Fitting an antibody to an anti-sigma factor antagonist

This site on an anti-sigma factor antagonist poses a problem of mixed chemistry. Its helices and loops set leucines and valines among charged side chains and polar backbone groups, so an antibody must cover greasy surface without stranding a charge or hydrogen-bonding group. All structures and outcomes here are computed predictions, and none comes from an assay.

Target sequence: MTEQPQPGGPAVESGRLRVAVAVEPGMGVVTVAGELDHDSVGALDSAFDQLTQAEVSRVLLDCRELGFCDSTGLNALLRARLSAGEAGRRFGLVAPGPQLQRLLTVTGAAEVFEVYPDLDTARVDT

Starting antibody Fv: VH: QVQLVQSGAEVKKPGSSVKVSCKASGGSDAIILISWVRQAPGQGLEWMGRILAFARFRNYAQKFQGRVTITADESTSTAYMELSSLRSEDTAVYYCASLVMEEGSDFPYNIIWGQGTMVTVSS VL: DIQMTQSPSSLSASVGDRVTITCRASQGVTGILAWYQQKPGKAPKLLIYDISNLTTGVPSRFSGSGSGTDFTFTISSLQPEDIATYYCQQFDGRTQTFGGGTKVEIK

Backbone model:
Amino acid sequence: MTEQPQPGGPAVESGRLRVAVAVEPGMGVVTVAGELDHDSVGALDSAFDQLTQAEVSRVLLDCRELGFCDSTGLNALLRARLSAGEAGRRFGLVAPGPQLQRLLTVTGAAEVFEVYPDLDTARVDT
Amino acid sequence: QVQLVQSGAEVKKPGSSVKVSCKASGGSDAIILISWVRQAPGQGLEWMGRILAFARFRNYAQKFQGRVTITADESTSTAYMELSSLRSEDTAVYYCASLVMEEGSDFPYNIIWGQGTMVTVSS
Amino acid sequence: DIQMTQSPSSLSASVGDRVTITCRASQGVTGILAWYQQKPGKAPKLLIYDISNLTTGVPSRFSGSGSGTDFTFTISSLQPEDIATYYCQQFDGRTQTFGGGTKVEIK
């Protein structure tokens, strides 16, 4: 039996956040929708934990449908970025919406992430 | 509602160090971005530095580079500022401040401040 | 670090007067520019962020403008409760710098 990475694995919902994990060749993609805050960060943390055993050199967080992220959510993103770095993996944000872009700017956190306008752009960056 | 509560006033001798604490209450995760600002008696505001707490990204004003250390303990929701090699001109009120995002179409924010900690440096 | 030169250092005006305070940066401000109010014995309060945006609950008599290196804070009609010291502040993504402050008094 040959297993292929499949996008759109089971979505996990916690609070107002839905999270899905997909593994592609060399890449883990976590897709989020809704609100990332104290009530919902657990689902995001679990999604990144699923990638711990994957043979990937990159982790991408697709933020296109993320409408809200507070300071708790930002902390979860920073935690994920640091963990990826310790594992020798790159970490990137894809399509952060206006609210997340604003949070990154006002905190000065924008410089710690690779940021892409869409997944296609992220996939071609080596 | 998030509040920042600082440790009490301190009197220090020249050459010693001081460590001021800033505890966030009313929210479990308020200690994400903490800045420290001081104000000597009759003087203006002076930014000392900041920490992006979990990421351990710290930035200090050049004036304090080498003398200031800003840390945070996420498990207790507490940030700390330590200033070493104290001099009389370090006598000031020391404030912590945190950024809070507010809801709104233009993504407004506010700054919440601790009550201030008076540090007096005298022989 | 970017230096912020604020003027005047103090002013005295009558209730109803227009008050103007300026800040000049030592180099172009590409990040965030804000204005704070501080009353004696109190922590500062953010009035204006991003040059011209009023913080929630701030009266419309306060305004900010400017670009590049030159920024202006205006109180269109000074009220007794506006007695305070006002500070500009920039944030360039790494470090913050305050202006020297402007003490505003009523004649």

Residues are numbered sequentially along each chain, without an antibody numbering scheme. Each candidate is made from and compared with the current lead, initially the starting antibody.

1. What happens when heavy-chain F57D puts an acid in place of a ring in CDR-H2? Result: predicted affinity is essentially unchanged, and the lead stays. Aspartate still touches target V112, so an aromatic ring seems unnecessary here. Elsewhere, hydrogen bonds are both lost and gained.

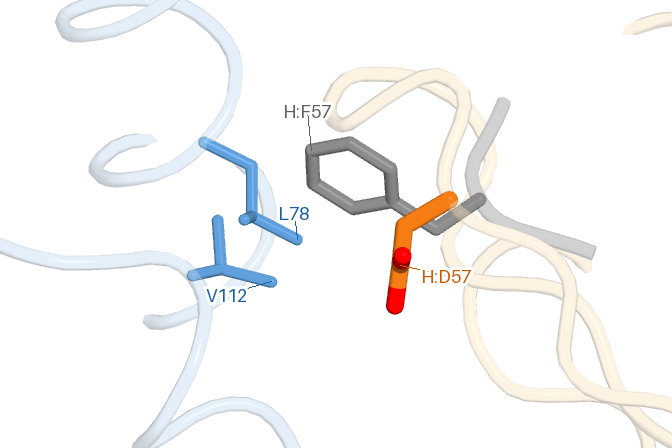
Heavy-chain F57D near target L78 and V112, with the old side chain gray, the new one orange and target residues blue. Dashes in these pictures mark polar contacts in a single prediction; the text goes by what most predictions agree on, which may be fewer bonds.

2. How does heavy-chain L52P, also in CDR-H2, fare? Result: predicted affinity falls sharply. Leucine lies against target L78 and A109, whereas proline makes no steady contact. Its ring probably cannot reach this hydrophobic patch and may also distort the loop.

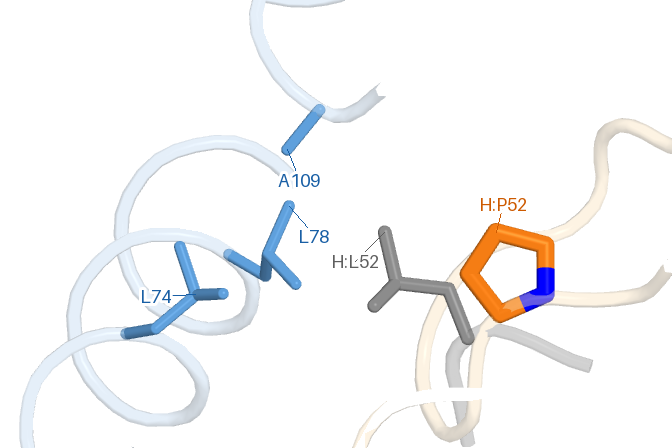
Heavy-chain L52P near target L74, L78 and A109.

3. What follows from heavy-chain S28T and R56W with light-chain F91T? Result: predicted binding stays about level, and none is kept. Heavy-chain position 28 is out of contact either way, and R56 only grazed target L82 and E86. Light-chain T91 gives up the ring's contact with target T107 and G108, which appears dispensable in this combination.

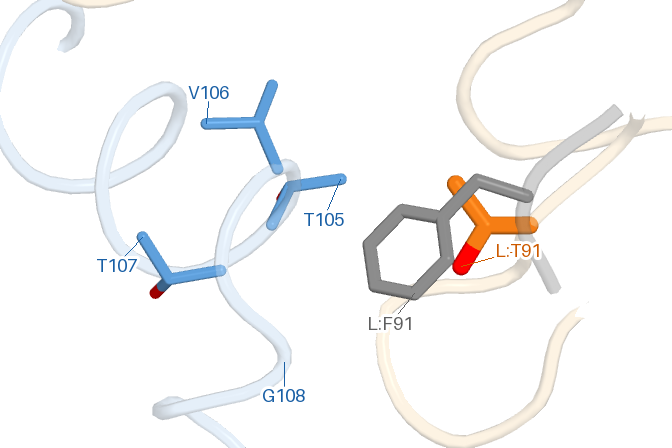
Light-chain F91T near target T105, V106, T107 and G108.

4. What does heavy-chain F54I, exchanging a CDR-H2 ring for a branched chain, do? Result: it is predicted to improve binding and becomes the current lead. Isoleucine meets the same target residues, N75, L78 and R79. Its compact shape may seat the antibody better against this helix, since heavy-chain F57 now reaches target E111 and heavy-chain L99 reaches target T107.

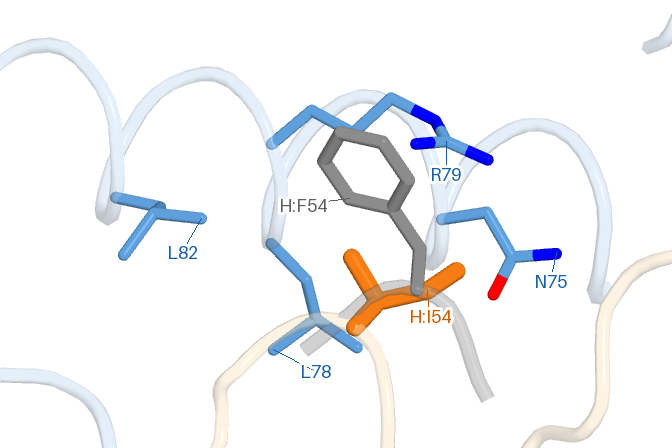
Heavy-chain F54I near target N75, L78, R79 and L82.

5. How do heavy-chain Y109K and light-chain I32V and F91L perform together? Result: predicted affinity barely moves, so the lead stands. Heavy-chain K109 leaves target V106 and light-chain L91 leaves target G108, while light-chain V32 keeps target V106 but loses T105. New contacts from CDR-H3 to target F68, S71 and Q99 may compensate.

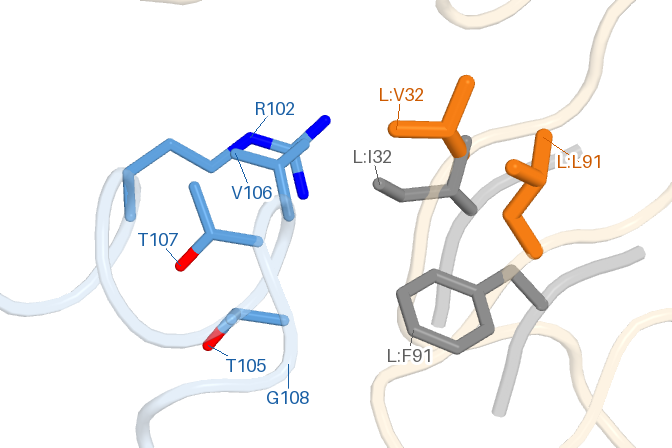
Light-chain I32V and F91L near target R102, T105, V106, T107 and G108.

6. What about light-chain I32Y in CDR-L1? Result: this mutation is predicted to impair binding. Tyrosine retains target V106 but loses T105, and neighboring CDR-H3 contacts disappear. Valine also lost target T105 without a net penalty in candidate 5, so the ring's bulk is the likelier problem.

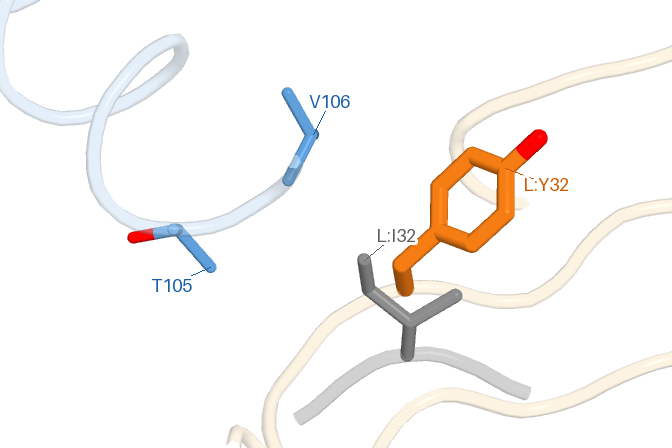
Light-chain I32Y near target T105 and V106.

7. What comes of pairing heavy-chain L52P with D106K? Result: predicted affinity falls steeply. The pose shifts, and proline again abandons target L78 and A109. Heavy-chain position 106 trades a backbone hydrogen bond with target R102 for contact with target F68. Proline alone was very costly, so the lysine's contribution is unclear.

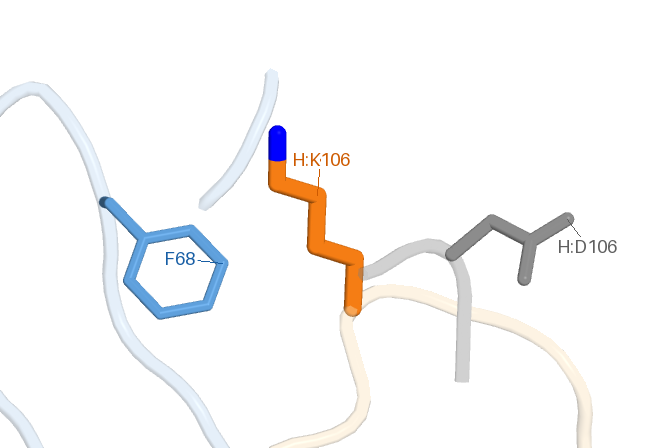
Heavy-chain D106K near target F68, with the old binder laid onto the new pose.

8. What is the effect of heavy-chain R50H with light-chain G93R? Result: predicted binding holds steady, and the lead is unchanged. Histidine loses the arginine's hydrogen bond to the target G108 backbone and its salt bridge to target E111. Light-chain R93 settles against that same glutamate, perhaps offsetting the loss.

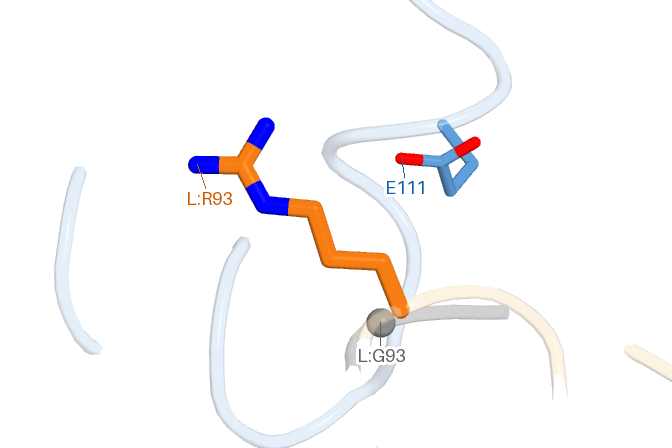
Light-chain G93R near target E111.

9. How does light-chain R94P in CDR-L3 turn out? Result: predicted affinity falls. Arginine forms a salt bridge with target E111, while proline makes no lasting contact, and several CDR-H3 contacts also vanish. The lost charge pair is a plausible cause, though proline may reshape the loop too.

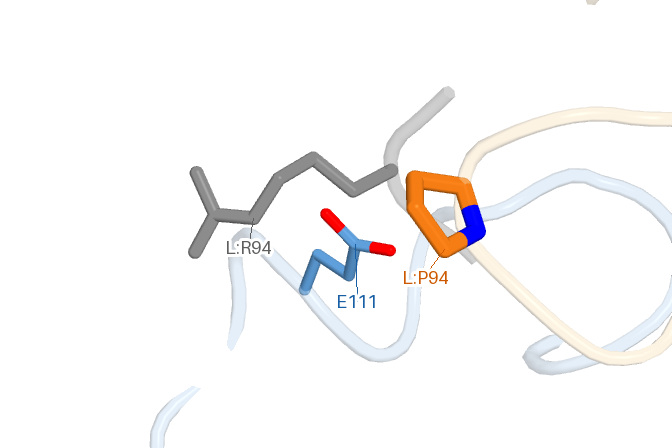
Light-chain R94P near target E111.

10. What do heavy-chain R56K and L99A do together? Result: the pair is predicted to impair binding. Lysine fails to keep the arginine's salt bridge with target E86, and alanine no longer reaches target V106 and T107. Either could matter, but candidate 3 tolerated replacing heavy-chain R56, which points toward the lost leucine.

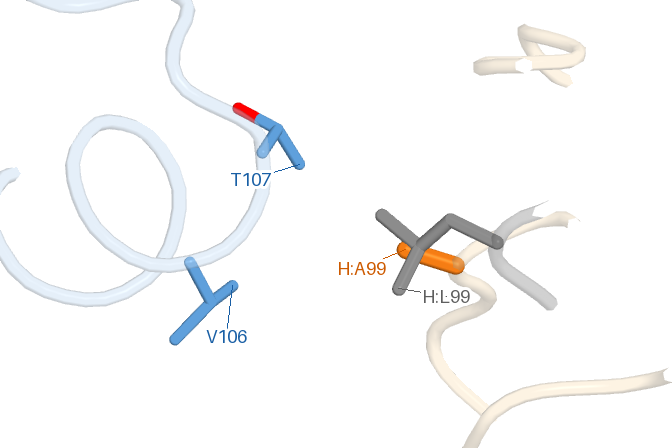
Heavy-chain L99A near target V106 and T107.

11. What happens with heavy-chain A55V and light-chain Q96R? Result: predicted affinity rises, and both enter the current lead. Alanine touched only target V112, whereas valine also covers target L78 and L82. Light-chain R96 hydrogen-bonds to the target V106 backbone, where glutamine had no steady contact. Fuller hydrophobic packing and a longer hydrogen-bond donor could both help, but their shares are unresolved.

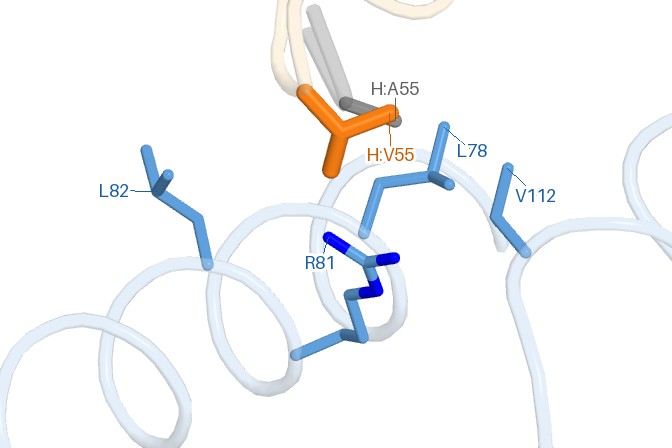
Heavy-chain A55V near target L78, R81, L82 and V112.

12. How does heavy-chain Y109I with light-chain R94D compare? Result: predicted affinity drops. Isoleucine loses target V106 and merely brushes target R102. Aspartate replaces the salt bridge to target E111 with a close pair of negative charges. Repulsion is the likelier culprit, given candidate 9 and the tolerated loss of the tyrosine in candidate 5.

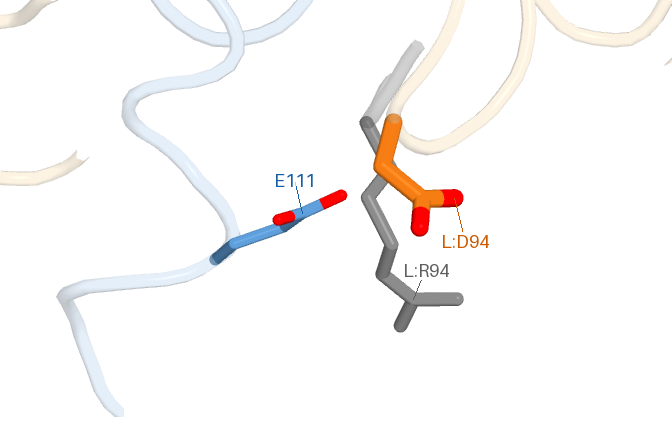
Light-chain R94D near target E111.

13. What follows from heavy-chain I32H and L33R in CDR-H1, plus F107D in CDR-H3? Result: the combination is predicted to improve binding greatly and becomes the current lead. Histidine keeps isoleucine's contact with target N75 and adds a hydrogen bond to it. Arginine rests against target T107, as leucine did, while aspartate surrenders the ring's contacts with target Q99 and R102. Heavy-chain D29 and M101 gain contacts with target S71. A better match to this polar region may contribute, but no single mutation can be credited.

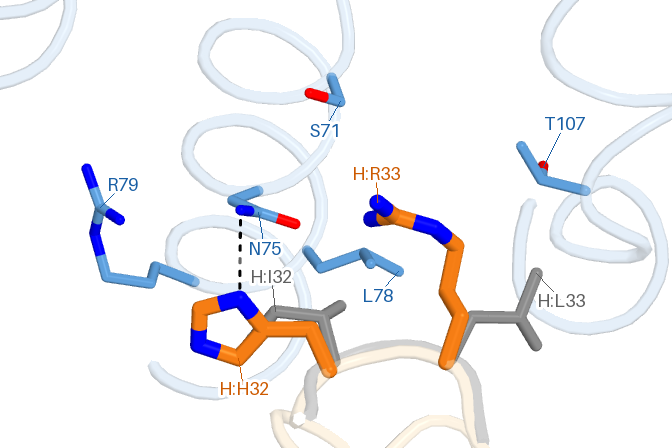
Heavy-chain L33R and I32H near target S71, N75, L78, R79 and T107.

14. How do heavy-chain L52F and L99N fare alongside light-chain G93S? Result: predicted affinity falls a long way. Phenylalanine extends from target A109 to T107, G108 and V112, yet heavy-chain R50 loses its hydrogen bond to the target G108 backbone, suggesting crowding. Asparagine largely gives up leucine's hold on target V106, and light-chain position 93 remains peripheral. The cost cannot be divided among them.

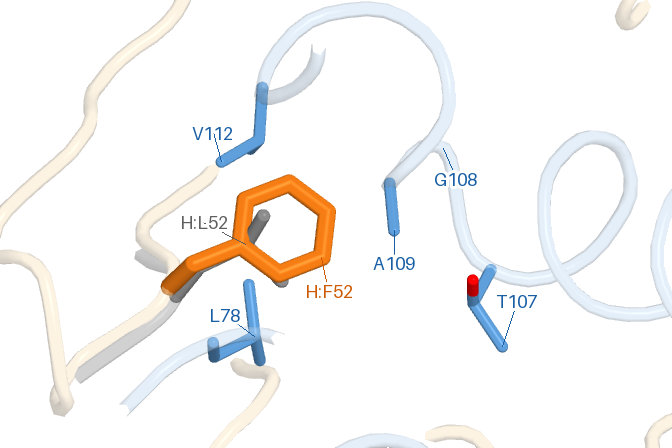
Heavy-chain L52F near target L78, T107, G108, A109 and V112.

15. What does heavy-chain I54W do? Result: it is predicted to impair binding severely. Isoleucine sat against target N75, L78 and R79, but with tryptophan the complex cannot be placed reliably, leaving its contacts unknown. Excess bulk is a reasonable inference, since isoleucine also outperformed phenylalanine.

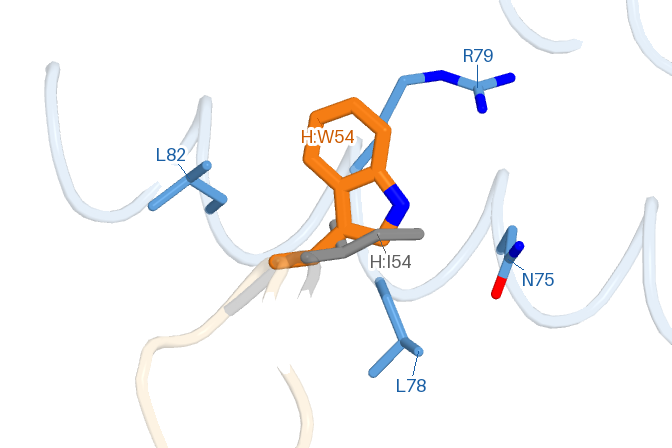
Heavy-chain I54W near target N75, L78, R79 and L82.

16. What about heavy-chain I54T with V55A? Result: predicted affinity falls. Threonine keeps target L78 and R79 but loses N75, while alanine, like valine, touches target L78. Both offer less hydrophobic surface, which may outweigh a new salt bridge between heavy-chain R56 and target E86.

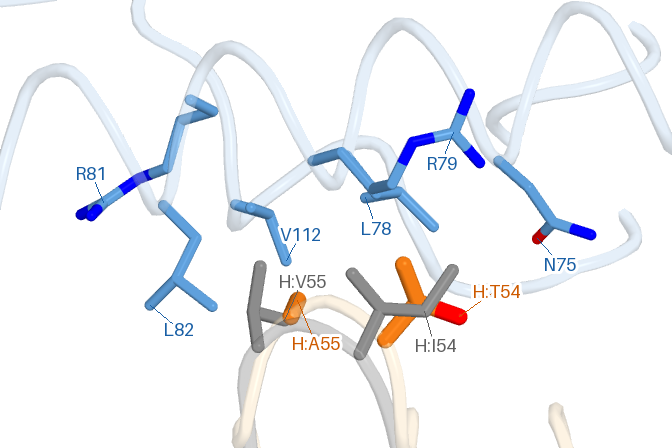
Heavy-chain I54T and V55A near target N75, L78, R79, R81, L82 and V112.

17. What comes of heavy-chain H32R and M101N with light-chain F91T? Result: the set is predicted to impair binding. Arginine loses histidine's hydrogen bond to target N75, and threonine leaves target G108. Asparagine hydrogen-bonds to target D70, S71 and T72 but forfeits methionine's contact with target L103. The salt bridge from light-chain R94 to target E111 also disappears. The new hydrogen bonds apparently do not repay these losses.

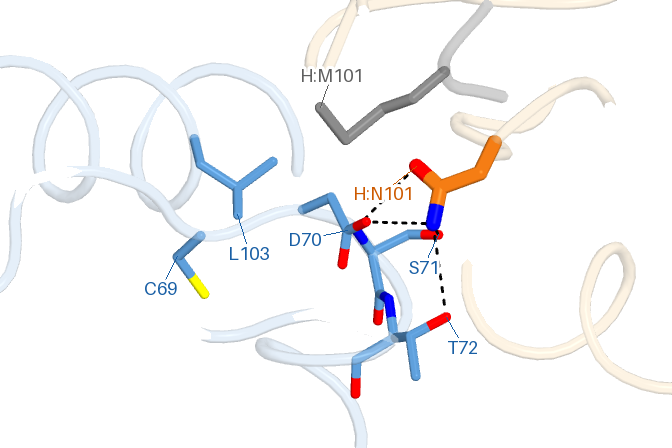
Heavy-chain M101N near target C69, D70, S71, T72 and L103.

The best design overall is candidate 13, carrying heavy-chain I32H, L33R, F54I, A55V and F107D with light-chain Q96R. Its predicted binding is far stronger than the starting antibody's, and its interface is modelled with confidence.

Final antibody Fv: VH: QVQLVQSGAEVKKPGSSVKVSCKASGGSDAIHRISWVRQAPGQGLEWMGRILAIVRFRNYAQKFQGRVTITADESTSTAYMELSSLRSEDTAVYYCASLVMEEGSDDPYNIIWGQGTMVTVSS VL: DIQMTQSPSSLSASVGDRVTITCRASQGVTGILAWYQQKPGKAPKLLIYDISNLTTGVPSRFSGSGSGTDFTFTISSLQPEDIATYYCQQFDGRTRTFGGGTKVEIK

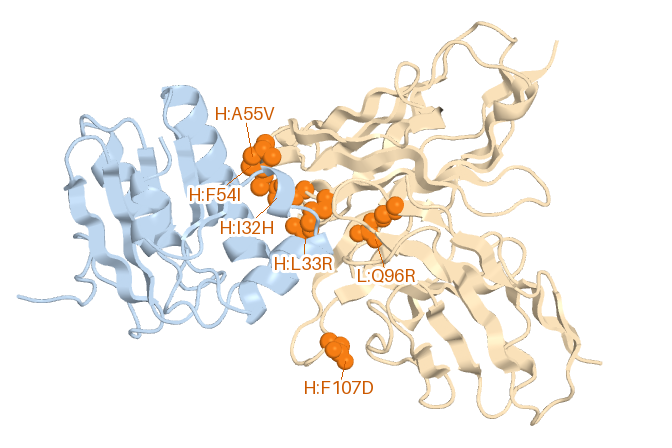
The final complex, with the target pale blue, the binder pale orange and side chains that differ from the start as orange spheres.

What does this target want? The predictions favor moderately sized aliphatic side chains over its hydrophobic patches: heavy-chain L52, I54 and V55 around target L78 and A109, and heavy-chain L99 and light-chain I32 at target V106. They also favor a positive partner for target E111, supplied by light-chain R94.

With less certainty, because these positions changed only in groups, they favor hydrogen bonds from heavy-chain H32 to target N75 and from light-chain R96 to the target V106 backbone, along with heavy-chain M101 against target L103.

They disfavor proline at heavy-chain 52, large rings at heavy-chain 54 or light-chain 32, and proline or an acid at light-chain 94. Shrinking the hydrophobic side chains at heavy-chain 54, 55 and 99 also looks risky, and extra contacts alone are a poor guide to predicted affinity.